Client: The target is large ribosomal subunit protein uL23, from unclassified Gammaproteobacteria.

Target sequence: MRKEKLYKVLLEPHVSEKANKSMVNERQYAFKVDKNANKSDVKTAVEKMFNVNVKSVNICNFKGGNLTRQGKAVGKRASWKKAYIILTSGQEINLA

Starting minibinder: SPEAERAVREFIREARRNKARMLRNPPSAAELRREIRRAKRLYDKYEDQSEEDLRFIAQYIVFLRAQLRAARAREARERGGGGGRNQ

The predicted pose of the binder on its target:
């Protein structure tokens, strides 16, 4: 039986004005997640960490910039993964 | 063990107070990194404690990481002299 630490899968809330509007209107939440996590991993981590039921998970992968100019690293960003989570009706996550 | 349970509950009580304080008065990135390390050590040391307590600590770590990202952005703006560069 695999024992993954919840804080290694679900890294942090991804809060922006766009994300905040979605949370209010559609029970949609965004998180930065481990880049190796799949939808099932994210669903399980959210359900266990917040004791909620997840209706759906959508994954967006963000590749780090690979801009290098004559040994100068410019705009290089680590890749990361974002998960959009929609909860079942009547549920919410307290991010504060 | 009763000692472990007491240590975890005391940490959680302190963490709840820290969350409220941090929302009112955001700490530095250095303070947040230290607190994240402390929370991870507690989680790992007492991995056999109740699922509810470990869930809270995991949530706390996630909260602290969000605070750390905000603190880093704030401090980067301060170093960039947010109104001092004229170009």
């Amino acid at each position: 039986m695999r024992k993954e630490k919840l804080y290694k899968v679900l890294l942090e809330p991804h809060v922006s004005e766009k994300a905040n509007k979605s949370m209010v209107n559609e029970r949609q939440y965004a998180f930065k997640v481990d880049k190796n996590a799949n939808k099932s991993d994210v669903k399980t981590a959210v359900e266990k960490m917040f004791n909620v039921n997840v209706k759906s998970v959508n994954i967006c992968n963000f590749k780090g910039g690979n801009l290098t100019r004559q040994g100068k690293a410019v705009g290089k960003r680590a890749s990361w993964k974002k998960a959009y989570i929609i909860l079942t009706s009547g549920q919410e996550i307290n991010l504060a | 063990s009763p000692e472990a349970e007491r240590a975890v509950r005391e940490f959680i009580r302190e963490a709840r107070r820290n969350k409220a304080r941090m929302l009112r008065n955001p700490p530095s990135a250095a303070e947040l990194r230290r607190e994240i390390r402390r929370a991870k050590r507690l989680y790992d040391k007492y991995e056999d404690q109740s699922e509810e307590d470990l869930r809270f600590i995991a949530q706390y770590i996630v909260f602290l990481r969000a605070q750390l990202r905000a603190a880093r952005a704030r401090e980067a703006r301060e170093r960039g002299g947010g109104g001092g560069r004229n170009q």

Consultant: All structures and binding effects here are predictions from modelled interfaces, not measurements.

Client: The first design changes the binder's K to Y at position 19, I to W at position 61 and R to Y at position 65. Originally, K19 hydrogen-bonds to target A96, I61 touches target Y7, and R65 bonds to the target backbone at Y7 and L11. Would swapping improve our hit?

Consultant: No, a predicted setback. No reliable pose emerges to explain it, so the start remains the template, our best so far.

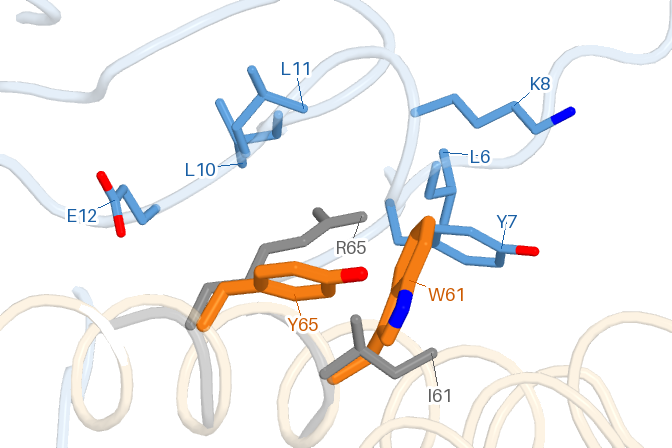
R to Y at position 65 and I to W at position 61, overlaid on the template's pose near target Y7 and L11, with old side chains gray, new ones orange and target residues blue. Throughout, dashed lines are the polar contacts of just the one model drawn; the text follows the consensus of the predictions, so the two can differ.

Client: Take L to M at position 23, I to Y at position 61 and F to L at position 63. L23 has no stable contact, I61 meets target Y7, and F63 grazes target L95 and A96. Bad news for binding?

Consultant: Yes, predicted binding suffers. The pose is uncertain, but position 61 may lack room for a ring.

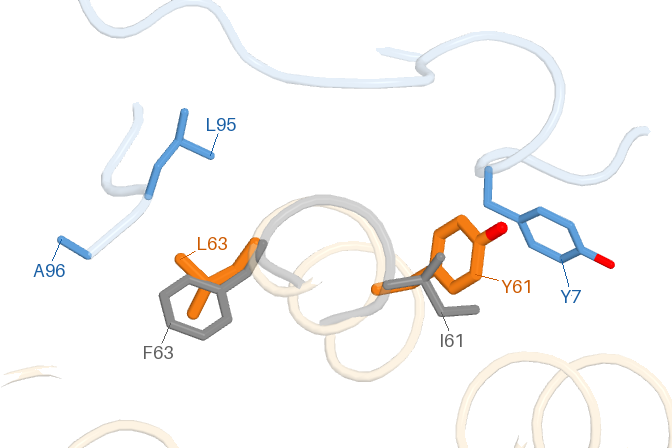
I to Y at position 61 and F to L at position 63, near target Y7, L95 and A96.

Client: Will R to K at position 55 and R to Q at position 65 engage the target more strongly? R55 holds target K48 and M49; R65 holds target Y7 and L11.

Consultant: No, less strongly in the prediction, with no dependable pose. Shorter side chains may miss the arginines' hydrogen bonds.

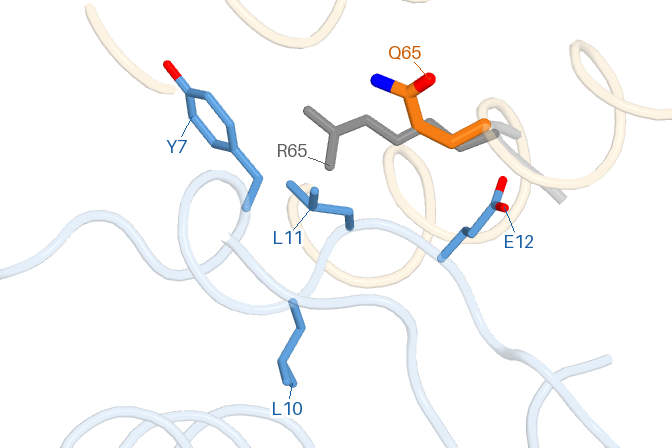
R to Q at position 65, near target Y7 and L11.

Client: Would D to F at position 44 and F to K at position 63 improve on the template? D44 salt-bridges target K5 and hydrogen-bonds to target Y7; F63 skims the target's tail.

Consultant: Yes, a predicted improvement, and the new template. F44 lies against target K3 and E4, while K63 touches target L95 and bonds to target N94's backbone. Either replacement could be responsible.

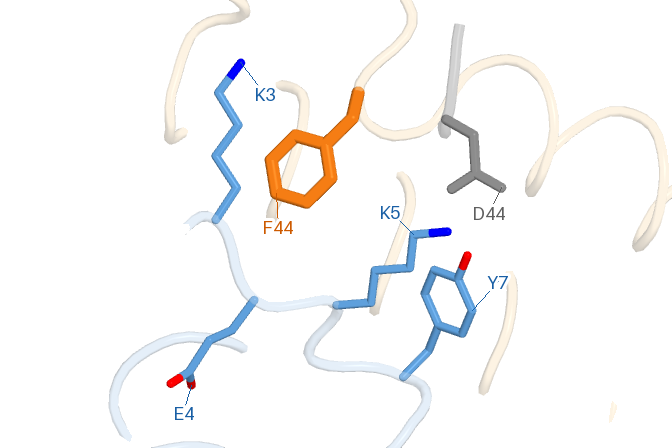
D to F at position 44, near target K3, E4, K5 and Y7.

Client: Are Q to M at position 59 and V to W at position 62 bad news? Q59 bonds to target M49's backbone and touches target F50; V62 sits among target Y7, L11, E12, P13 and M49.

Consultant: Yes, predicted binding suffers badly. W62 reaches target L10, F31 and F50, but M59 lacks the hydrogen bond. That loss, or crowding by tryptophan, may outweigh the added contact.

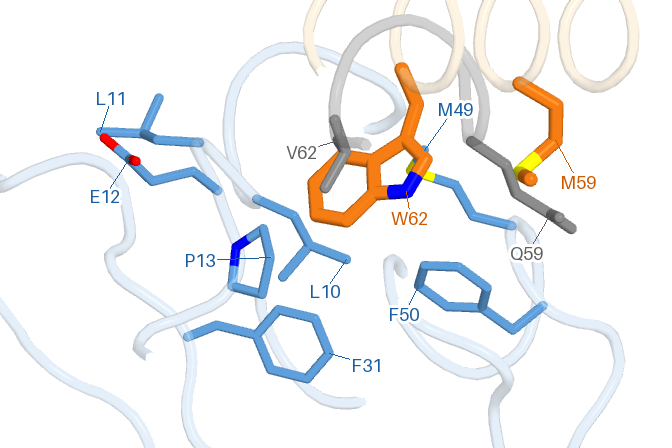
V to W at position 62 and Q to M at position 59, near target F31, M49 and F50.

Client: Will Y to E at position 46 and V to K at position 62 strengthen engagement? Y46 has no lasting contact; V62 nestles between target P13 and M49.

Consultant: No, predicted binding is far weaker, without a settled pose. Burying lysine's charge in that greasy patch is probably costly.

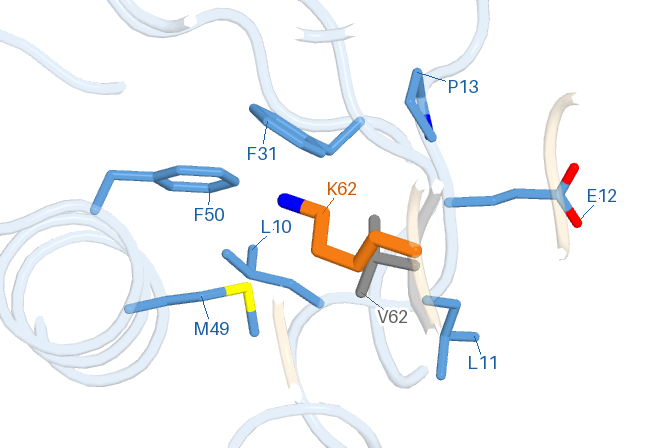
V to K at position 62, overlaid on the template's pose near target P13 and M49.

Client: Would K to S at position 19 and R to V at position 65 improve our hit? K19 brushes target N94 and A96; R65 bonds to target Y7 and L11.

Consultant: No, a large predicted setback. Placement is unclear, but valine's side chain cannot donate hydrogen bonds, a plausible cause.

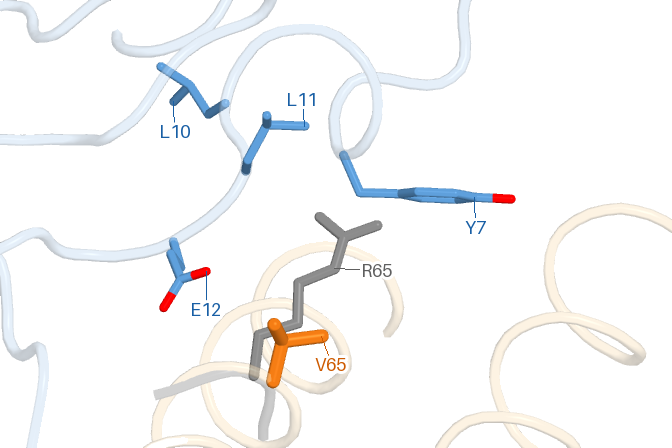
R to V at position 65, overlaid on the template's pose near target Y7 and L11.

Client: Real talk, are L to I at position 23 and Q to E at position 59 bad news? L23 lacks a steady partner; Q59 bonds to target M49's backbone.

Consultant: Yes, computed binding suffers greatly, with no trustworthy pose. Glutamate cannot donate to a backbone carbonyl as glutamine can, which may explain it.

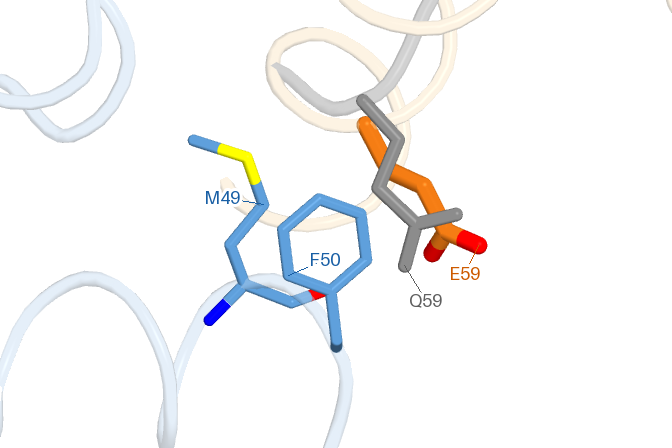
Q to E at position 59, near target M49 and F50.

Client: Next come Y to Q at position 43, I to T at position 61 and R to M at position 69. Y43 contacts target E4, K5 and Y7, I61 also meets that tyrosine, and R69 salt-bridges target E12. Stronger engagement?

Consultant: No, weaker as modelled. The binder shifts, Q43 bonds to target Y7's backbone, T61 loses steady contact and M69 only grazes the target. Losing the packing and the salt bridge could both matter.

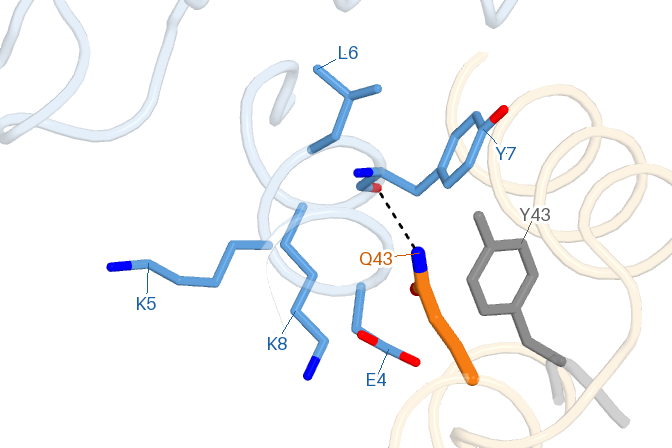
Y to Q at position 43, near target E4, K5 and Y7.

Client: Would F to D at position 44 and R to Q at position 65 beat the template? F44 touches target K3 and E4; R65 grips target Y7 and L11.

Consultant: No, a predicted setback. D44 regains its bonds to target K5 and Y7, but Q65 merely brushes target L11 and E12. The restored bonds apparently cannot offset the losses.

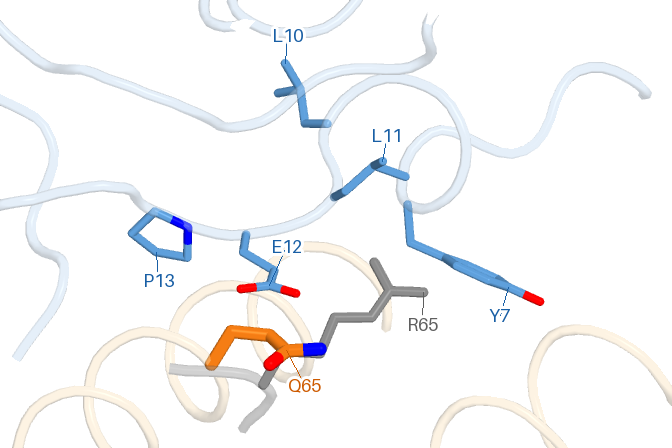
R to Q at position 65, near target Y7, L11 and E12.

Client: Are A to M at position 58 and V to I at position 62 bad news? Both old residues touch target M49, and V62 also meets target Y7 and L11 through P13.

Consultant: No, the prediction is neutral, so the template stays. M58 adds target Y7, while I62 keeps only target P13 and M49. Gains and losses may cancel.

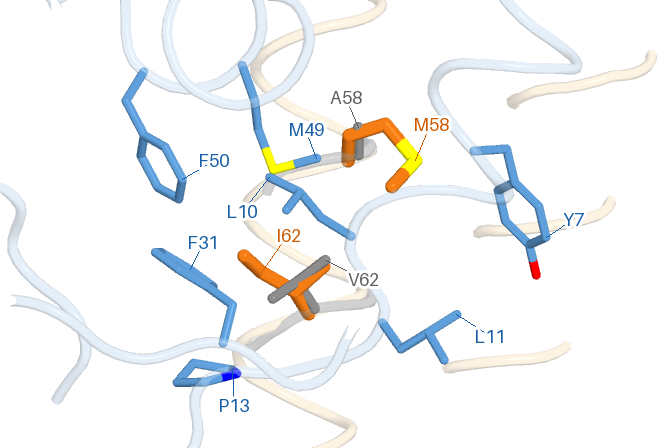
V to I at position 62 and A to M at position 58, near target Y7, P13 and M49.

Client: Will Y to N at position 43 and A to V at position 66 tighten binding? Y43 contacts target E4, K5 and Y7; A66 rests on target P13.

Consultant: No, expected binding is much weaker, and the pose unresolved. Lost aromatic packing or crowding at the proline could be responsible.

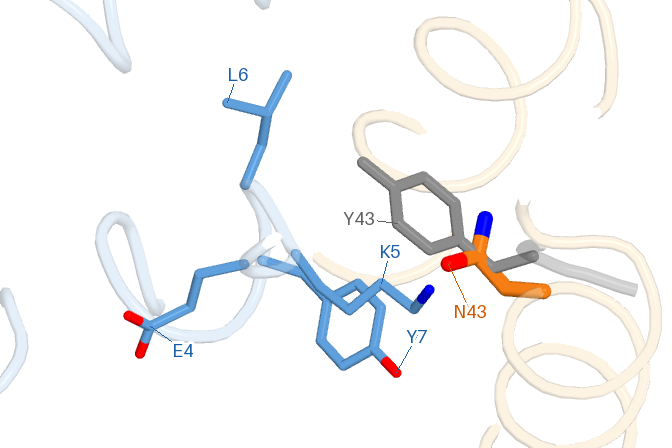
Y to N at position 43, near target E4, K5 and Y7.

Client: Would L to M at position 54 and A to L at position 58 improve our hit? L54 has no consistent contact; A58 touches target M49.

Consultant: Yes, a computed improvement, and this becomes the template. M54 reaches target L6, while L58 spans target L6, Y7 and M49, probably covering that hydrophobic surface more fully.

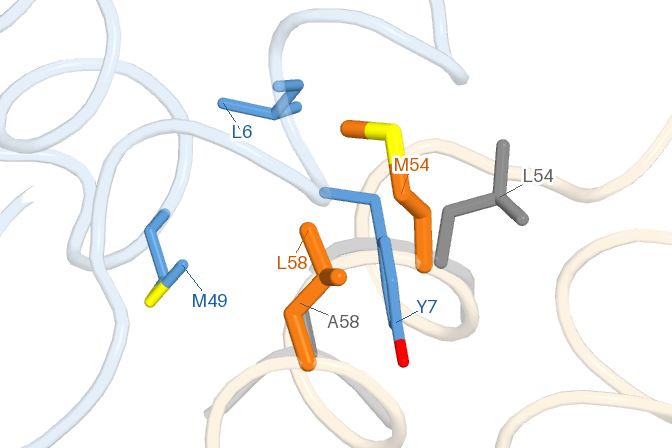
A to L at position 58 and L to M at position 54, near target L6, Y7 and M49.

Client: Consider F to L at position 44, E to W at position 47 and L to D at position 58. F44 touches target E4 and Y7, E47 nothing steadily, and L58 target L6, Y7 and M49. Bad news?

Consultant: Yes, predicted binding drops sharply, with no clear pose. Aspartate's charge against a hydrophobic surface is one suspect.

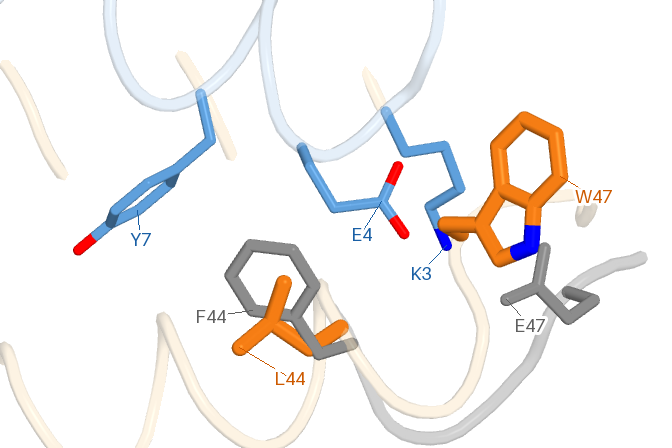
F to L at position 44 and E to W at position 47, overlaid on the template's pose near target K3, E4 and Y7.

Client: Will Y to E at position 43 and F to R at position 44 engage more strongly? Both rings touch target Y7; Y43 also bonds to target K3, and F44 meets target E4.

Consultant: No, far less strongly by prediction. The pose is unreliable, but this stretch seems to prefer aromatic packing despite its charges.

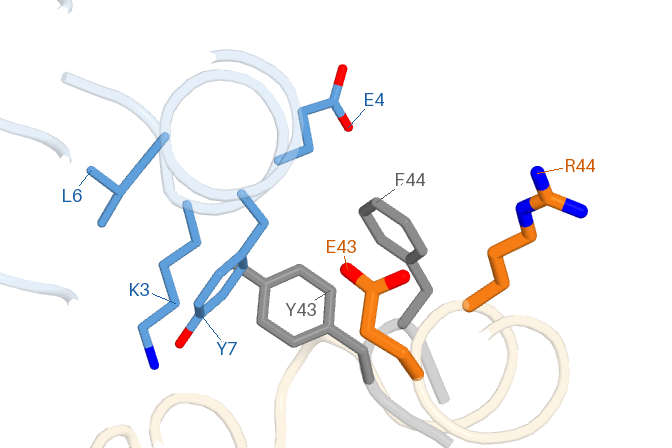
Y to E at position 43 and F to R at position 44, near target K3, E4 and Y7.

Client: Would K to W at position 40 and K to M at position 63 improve on the template? K40 leans on target Y7; K63 contacts target L95 and A96.

Consultant: No, a major predicted setback. Without a credible pose, contacts cannot say why.

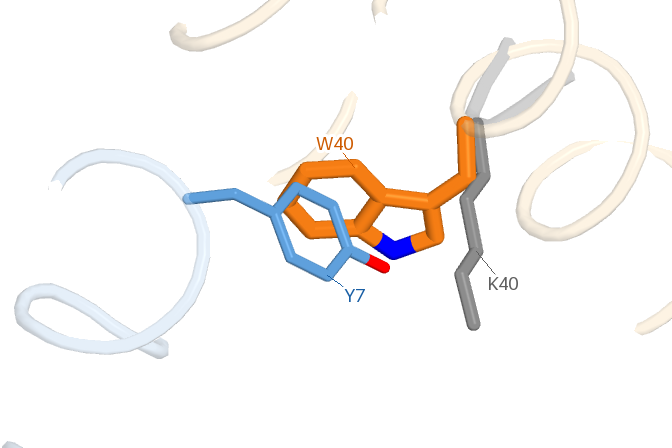
K to W at position 40, overlaid on the template's pose near target Y7.

Client: Now Y to N at position 46, V to L at position 62 and K to W at position 63. Y46's backbone bonds to target K3, V62 touches target L11 through P13 and M49, and K63 holds target L95 and A96. Bad news?

Consultant: No, good news: predicted binding rises, making this the template. N46 keeps the backbone bond, L62 trades target P13 for L10, and W63 only skims the tail. Leucine may fit better, though its effect is not isolated.

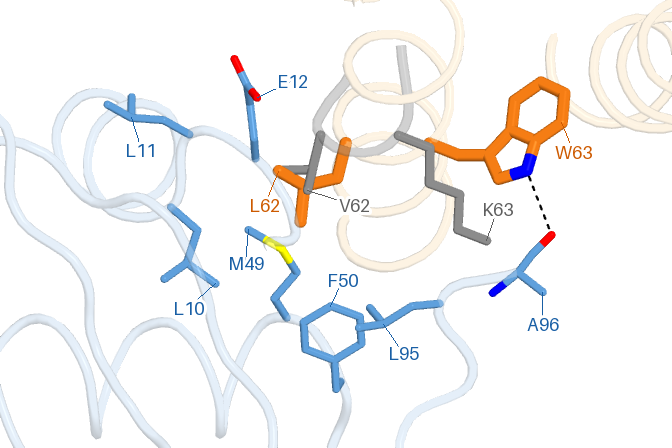
V to L at position 62 and K to W at position 63, near target L10, M49, L95 and A96.

Client: Will L to F at position 58 and R to Y at position 69 strengthen engagement? L58 covers target L6, Y7 and M49; R69 pairs with target E12.

Consultant: No, modelled binding weakens. F58 trades target L6 for L10, binder M54 also leaves target L6, and Y69 finds no stable partner. Disturbed packing and the missing salt bridge may both contribute.

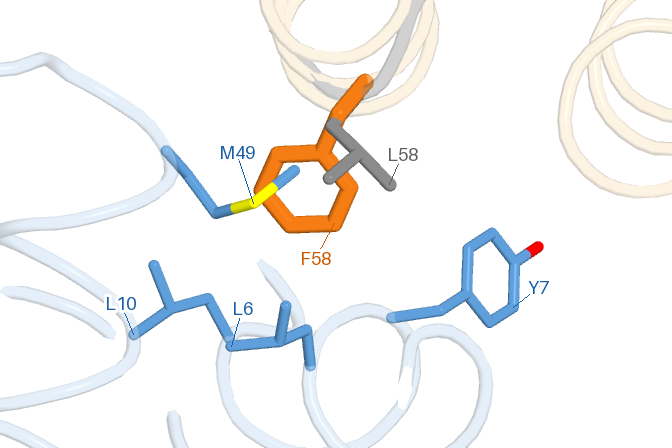
L to F at position 58, near target L6, Y7, L10 and M49.

Client: Which design is best overall?

Consultant: The last template, carrying F44, N46, M54, L58, L62 and W63. It has a confidently modelled interface and is predicted to bind far better than the start.

Its sequence: SPEAERAVREFIREARRNKARMLRNPPSAAELRREIRRAKRLYFKNEDQSEEDMRFILQYILWLRAQLRAARAREARERGGGGGRNQ

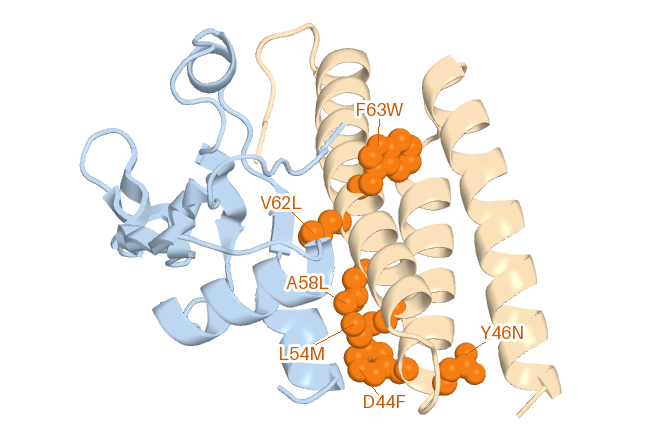
The whole final complex, with the target pale blue, the binder pale orange and side chains that differ from the start as orange spheres.

Client: What does this target want from a binder?

Consultant: The predictions favor aromatic Y43 and F44 on the binder's second helix against target K3, E4 and Y7, with binder K40 and I61 also meeting that tyrosine. On the third helix, they favor medium-sized hydrophobic M54, L58 and L62 over target L6, L10 and M49, and small A66 against target P13. Around these, binder Q59 and R65 hydrogen-bond to the target's backbone, R55 lies along target K48, and R69 pairs with target E12.

They disfavor charges at binder positions 58 and 62, bulky rings at 40, 58, 61 and 62, and giving up Y43, Q59, R65 or R69. Because the replacements come in groups, each single-position preference remains an inference.